Student: The target is a MarR family winged helix-turn-helix transcriptional regulator from Priestia.

Target sequence: MKYKASQKIEYETALLVRLITSLGPRFRNLEWSEYLLLNELQGKDPSSINELSYNLRLTISTTSRQVSMLETKELVQRFPHPENGKIILITTTPKGKALLQEVQTARKEAYADILYEWSKEELKVLAKQLTRLNDDLRNCKKE

Starting minibinder sequence: GDDDDDEEARERRKRAALEAIARLIKEYEEYLKEGEKFSPEAREEARRDYERYVELFRKVLAQ

This is the structural model for those sequences.
Amino acid sequence: MKYKASQKIEYETALLVRLITSLGPRFRNLEWSEYLLLNELQGKDPSSINELSYNLRLTISTTSRQVSMLETKELVQRFPHPENGKIILITTTPKGKALLQEVQTARKEAYADILYEWSKEELKVLAKQLTRLNDDLRNCKKE
Amino acid sequence: GDDDDDEEARERRKRAALEAIARLIKEYEEYLKEGEKFSPEAREEARRDYERYVELFRKVLAQ
Repeated sequence: MKYKASQKIEYETALLVRLITSLGPRFRNLEWSEYLLLNELQGKDPSSINELSYNLRLTISTTSRQVSMLETKELVQRFPHPENGKIILITTTPKGKALLQEVQTARKEAYADILYEWSKEELKVLAKQLTRLNDDLRNCKKE
Repeated sequence: GDDDDDEEARERRKRAALEAIARLIKEYEEYLKEGEKFSPEAREEARRDYERYVELFRKVLAQ
């Protein structure tokens, strides 16, 4: 029984990723990778390249490239850590924060439409269990 | 290159960090001057961020 539930969870999460990605065209102001990076910064600003890479499951080089693209758009700014020159700190500019808030509002409205038939209790349970699953997935890779 | 080189490198990184933070503070000042075009919540968040970066500037300056 536990294995059958795990199989269903595996399939449903794989499908979820595909379906959520298909929503991307509705939020053209910010690319998916840029959105995720700005969201991660919202949780901890400034952050090092290393922290962003770890939390987003990207290589250091991919993270650095994405940060450079955001810098070109003036959405983030990098600077060396004053005490440790091997650490590059990334922070979100006011323009970046404003764009992120605009996109977050649009995404929240889209999800409200998708989930409109769900009860408050169902939404709370879903949010809690998705958070728990994401935490478990993050901790699995720390080893 | 000995202790002098290490200290000079530290000072260069400190100066670079201060310059970057100062630019960010200036951007927040400009954003806050135009704040009437933004929601009260966005203005309040920007004010808190401005104060946070001013404090970060002080900390970096003081080492």

Tutor: Every structure and effect discussed here comes from computational prediction, not measurement.

Student: What do A17S and Y53W do to the starting binder?

Tutor: Together they are expected to help. The starting design has no reliable placement on the target. Now Ser17, in the binder's first helix, hydrogen-bonds to the backbone of target Pro80 and touches Pro82, while Trp53, in the second helix, rests against target Phe79 and Thr91. A small hydroxyl plausibly suits exposed backbone, and a broad ring the nonpolar patch. This mutant becomes the current lead.

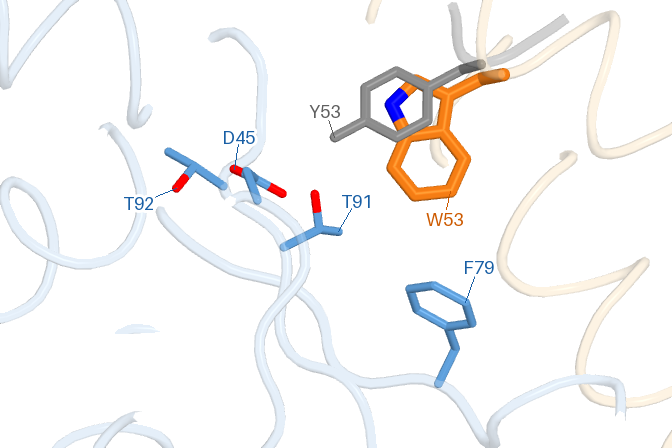
Y53W near target Asp45, Phe79 and Thr91, with the old side chain gray, the new one orange and target residues blue. Throughout, dashed lines are the polar contacts of just the one model drawn; the discussion ignores those that don't recur across predictions.

Student: What about R13M, S17W and Y28V?

Tutor: These are expected to hurt badly. In the current lead's first helix, Arg13 touches target Gly85, Ser17 bonds to target Pro80, and Tyr28 lies against target Pro94. The mutant cannot be placed with confidence. Tryptophan lacks serine's hydroxyl, but any of the three mutations could be responsible.

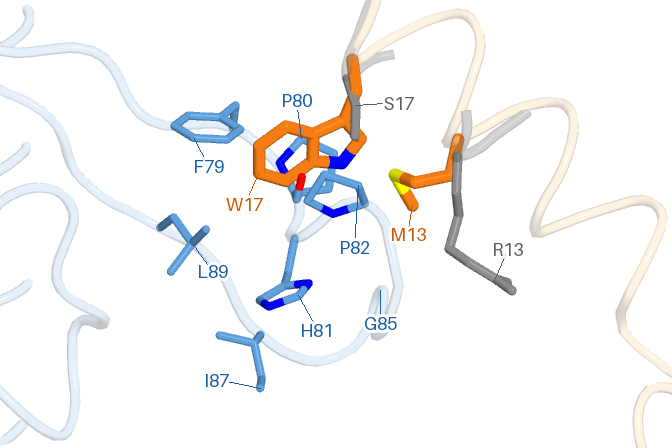
S17W and R13M, overlaid on the current lead's pose, near target Pro80, Pro82 and Gly85.

Student: And L24Y, E27H and Q63F?

Tutor: They too are expected to hurt greatly. Binder Leu24 and Glu27 normally meet target Thr93 and Pro94, respectively, and the binder's terminal Gln63 hydrogen-bonds to target Glu83. With no trustworthy arrangement for the mutant, the cause stays unclear.

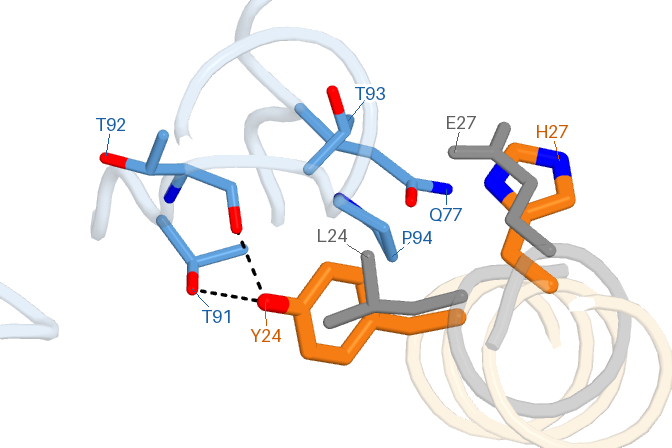
L24Y and E27H beside target Gln77, Thr93 and Pro94.

Student: How does S17W fare with W53R?

Tutor: The pair is expected to hurt severely, and the binder again has no settled position. It replaces both the serine that bonds to target Pro80 and the ring covering target Phe79 and Thr91. Charged, flexible arginine is probably a poor substitute on that patch.

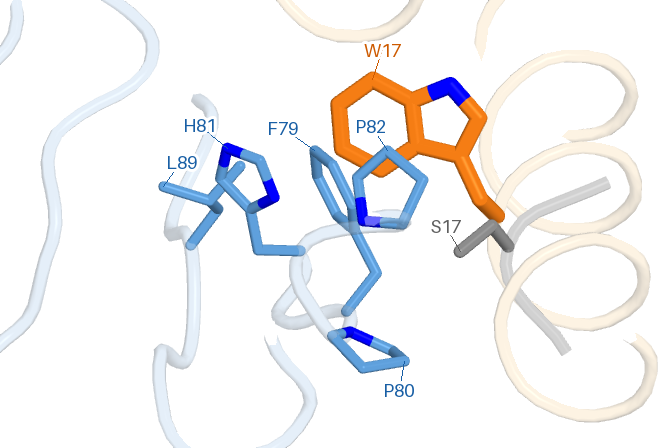
S17W beside target Phe79, Pro80 and Pro82.

Student: What happens with R13N and L56F?

Tutor: This combination is expected to help. Where binder Arg13 touches target Gly85, Asn13 meets Pro80 and hydrogen-bonds to the backbone of His81 and Pro82. Its short amide seems well matched to this target loop. Binder Leu56 has no consistent partner, whereas Phe56 reaches target Pro82, and binder Trp53 gains contact with target Pro46. Either mutation could carry the benefit, and both join the current lead.

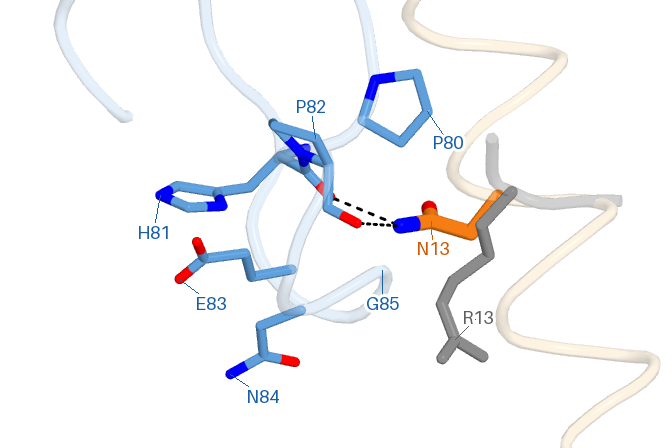
R13N along the target loop from Pro80 to Gly85.

Student: What do A20M and Y28M do?

Tutor: They are expected to hurt substantially. Binder Met20 still touches target Phe79, but Ala20's backbone hydrogen bond to target Gln77 disappears. Binder Met28 loses both the tyrosine's contact with target Pro94 and its hydrogen bond to Lys97. Elsewhere, binder Asn13 loses its loop bonds, and binder Asp49 approaches the similarly charged target Asp45, suggesting that the whole binder shifts.

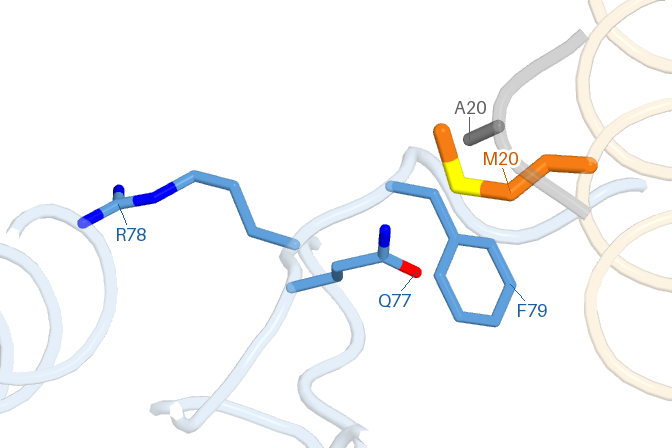
A20M near target Gln77, Arg78 and Phe79.

Student: What if S17W comes with E45T?

Tutor: That is expected to hurt. Binder Trp17 lies against target Phe79 and Pro82 but gives up serine's bond to Pro80, while binder Phe56 loses target Pro82. In the second helix, Thr45 lacks Glu45's hydrogen bond to target Gln101. The extra aromatic surface apparently cannot repay these losses.

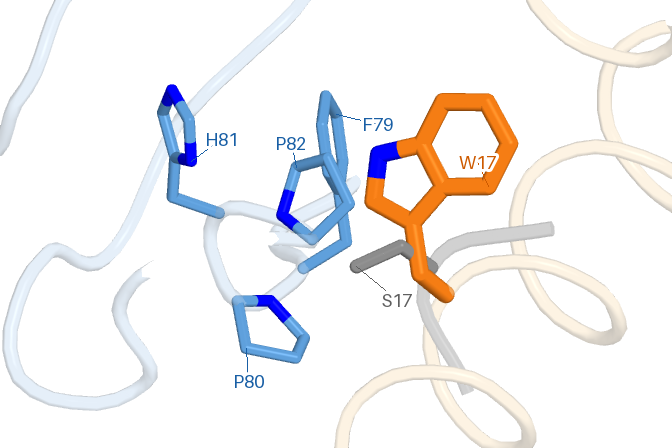
S17W with target Phe79, Pro80, His81 and Pro82.

Student: How about Y31M with W53N?

Tutor: These are expected to hurt heavily. In the current lead, Tyr31 covers target Pro94, and Trp53 spans target Pro46, Phe79 and Thr91. Without those rings, no dependable complex emerges. Small, polar asparagine probably cannot cover the same surface, though the loss of Tyr31 may also matter.

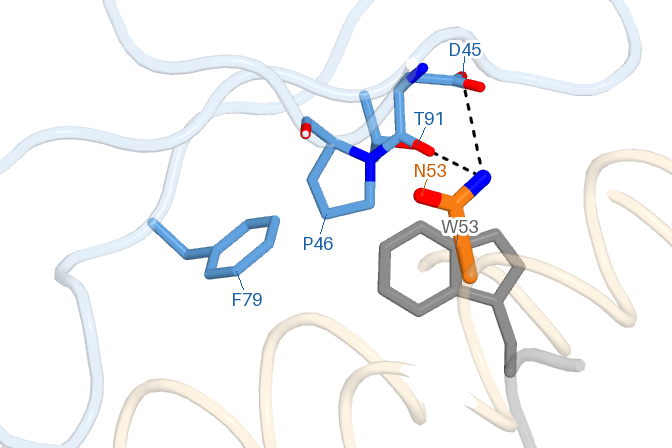
W53N near target Pro46, Phe79 and Thr91.

Student: What comes of D4P, E27A and F57Y?

Tutor: The trio is expected to help, and enters the current lead. Binder Ala27 touches target Pro94 as glutamate does, so a long acidic side chain seems unnecessary there. Binder positions 4 and 57 have no lasting target contact before or after, and binder Asn13 and Ala16 stop resting on target Pro80. The contacts do not explain the gain.

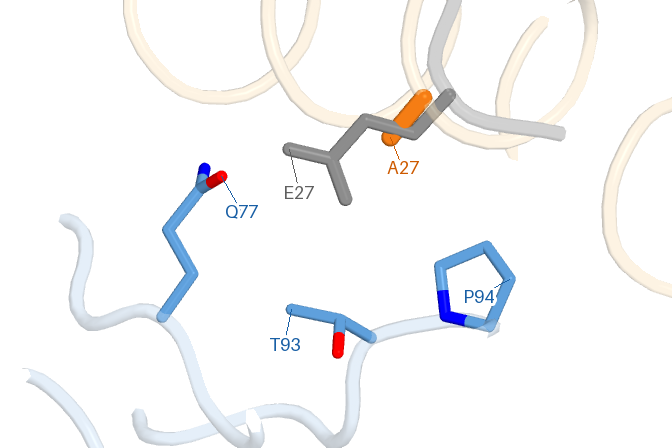
E27A beside target Gln77, Thr93 and Pro94.

Student: And S39N with W53S?

Tutor: Those are expected to hurt a great deal. Binder position 39, in a loop, stays out of the interface, while Ser53 loses tryptophan's contacts with target Pro46, Phe79 and Thr91. Binder Ile21 and Leu24 also lose their partners, and Phe56 trades target Pro82 for Phe79. Removing the large ring is the likelier cause, although it is not isolated.

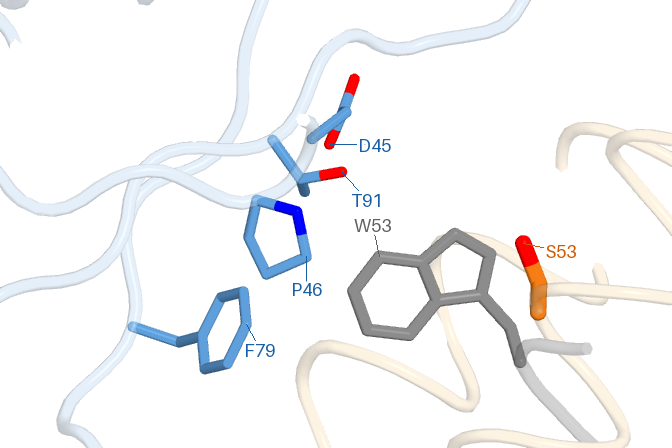
W53S with target Asp45, Pro46, Phe79 and Thr91.

Student: What is the effect of K14N and A20I?

Tutor: They are expected to hurt. Binder position 14 only grazes target Pro82 either way. Binder Ile20 presses against target Gln77 and Phe79 but lacks alanine's backbone bond to Gln77. A branched side chain may be too bulky where the helix approaches this target strand.

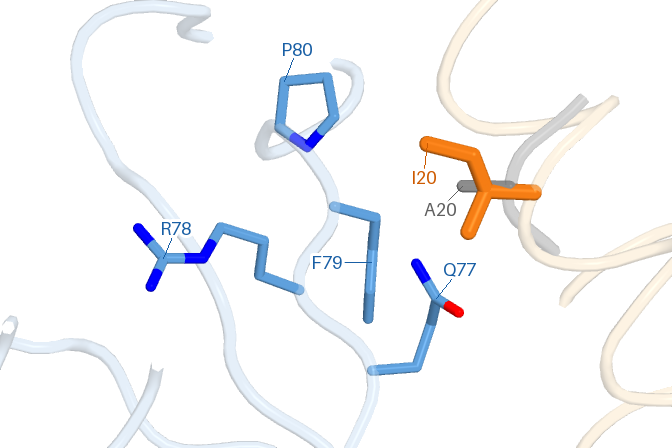
A20I along target residues Gln77 to Pro80.

Student: What about E55A and Q63L?

Tutor: These are expected to make little difference, so the current lead stays. Binder position 55 has no regular partner in either form. Binder Leu63 exchanges glutamine's hydrogen bond to target Glu83 for packing against Pro82 and Glu83, suggesting that this bond is dispensable.

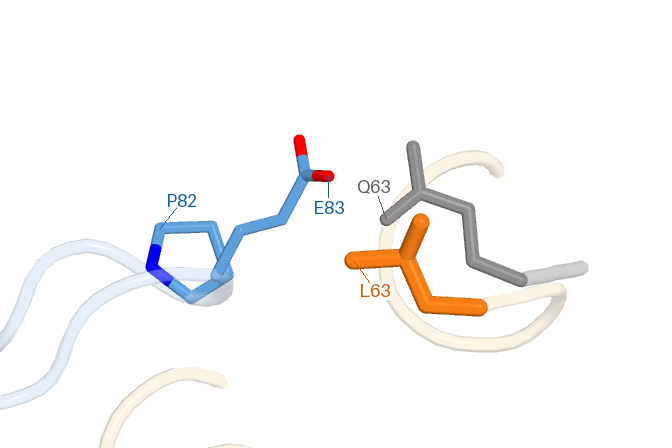
Q63L beside target Pro82 and Glu83.

Student: How do N13I, A20K and W53F fare?

Tutor: Together they are expected to hurt sharply. Binder Ile13 touches target Pro80 but has no amide to bond with the backbone of His81 and Pro82. Binder Lys20 keeps target Phe79 while losing the bond to Gln77. Binder Phe53 retains target Pro46 and Thr91 but no longer reaches Phe79. Each mutation loses something, so blame cannot be assigned to just one.

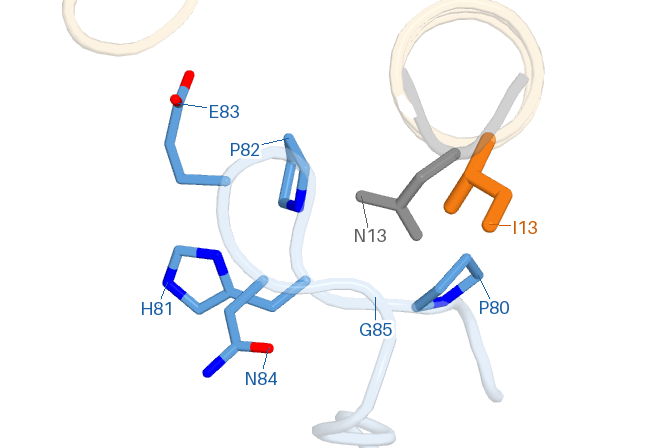
N13I near target Pro80, His81 and Pro82.

Student: What do L24T and R52Y bring?

Tutor: The pair is expected to hurt considerably. Binder Thr24 swaps leucine's contact with target Thr93 for a hydrogen bond to Gln77. Binder Tyr52 meets target Pro46 and removes arginine's positive charge near target Lys97. That sounds favorable, so the contacts explain this poorly, though losing leucine's packing and binder Ile21's contact with target Phe79 may contribute.

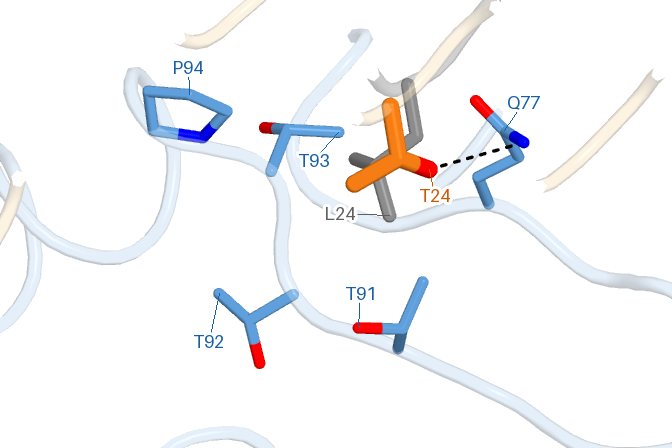
L24T near target Gln77, Thr91 and Thr93.

Student: And S17A with W53Y?

Tutor: Restoring these starting residues is expected to hurt greatly. Binder Ala17 still touches target Pro82 but has no hydroxyl for the Pro80 backbone. Binder Tyr53 hydrogen-bonds to target Asp45 and Thr91 instead of spreading over Pro46, Phe79 and Thr91. This supports Ser17 and Trp53 as a pair without separating their roles.

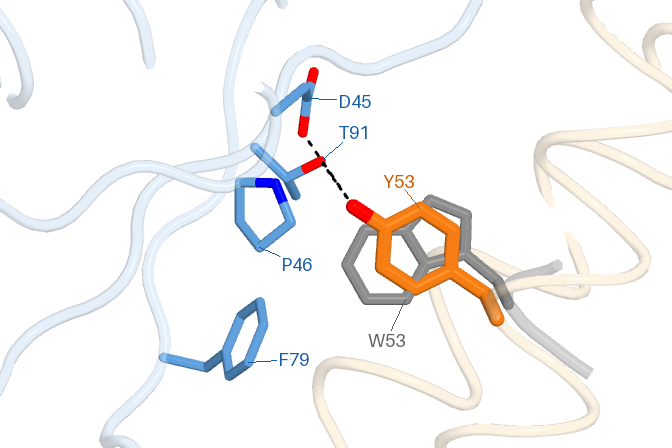
W53Y beside target Asp45, Pro46, Phe79 and Thr91.

Student: What happens with A20G and F38L?

Tutor: They are expected to help, and both are kept. Binder loop position 38 makes no persistent target contact either way. Binder Gly20 only brushes target Gln77 and Phe79, without alanine's backbone bond, so losing that bond seems insufficient to explain the earlier setbacks. Binder Ala16 regains target Pro80, and binder Leu24 moves from target Thr93 to Thr91. Less bulk may let the helix settle better.

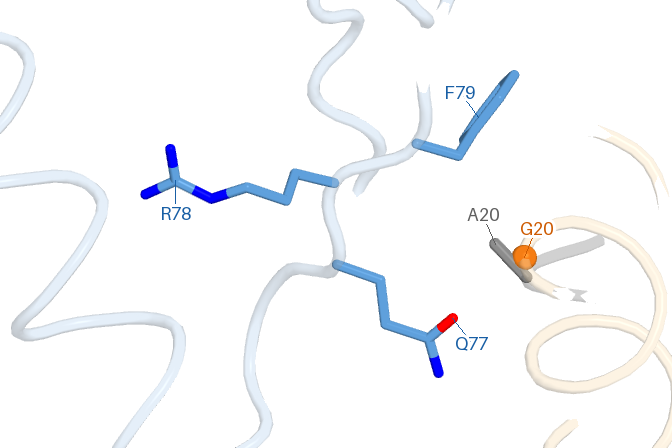
A20G beside target Gln77, Arg78 and Phe79.

Student: Which design is best overall?

Tutor: This last mutant, carrying D4P, R13N, A17S, A20G, E27A, F38L, Y53W, L56F and F57Y. It is predicted to be far better than the start, with a confidently modelled interface.

Final sequence: GDDPDDEEARERNKRASLEGIARLIKAYEEYLKEGEKLSPEAREEARRDYERWVEFYRKVLAQ

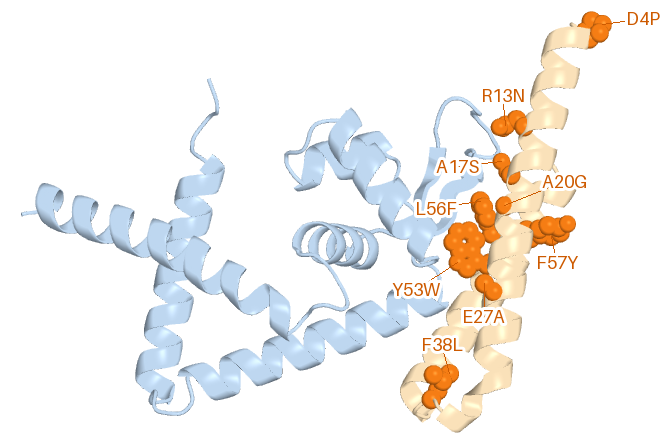
The final complex, with the target pale blue, the binder pale orange and side chains that differ from the start as orange spheres.

Student: So what does this target want from a binder?

Tutor: The predictions favor short polar side chains, Asn13 and Ser17, bonding to the target backbone from Pro80 to Pro82. They also favor a broad aromatic, Trp53, across target Pro46, Phe79 and Thr91. Around these, the binder's nonpolar Ala16, Ile21, Leu24, Phe56 and Val60 cover target Phe79, Pro80, Pro82 and Thr91.

Farther along, binder Ala27, Tyr28 and Tyr31 surround target Pro94. Target Lys97 takes a hydrogen bond from binder Tyr28 and a salt bridge from binder Asp49, while binder Glu45 bonds to target Gln101.

Since mutations always come in groups, each preference is an inference. On that basis, the predictions favor avoiding bulk at binder positions 17 and 20, smaller or more polar replacements for Trp53, and the loss of Leu24 or the tyrosine rings at 28 and 31.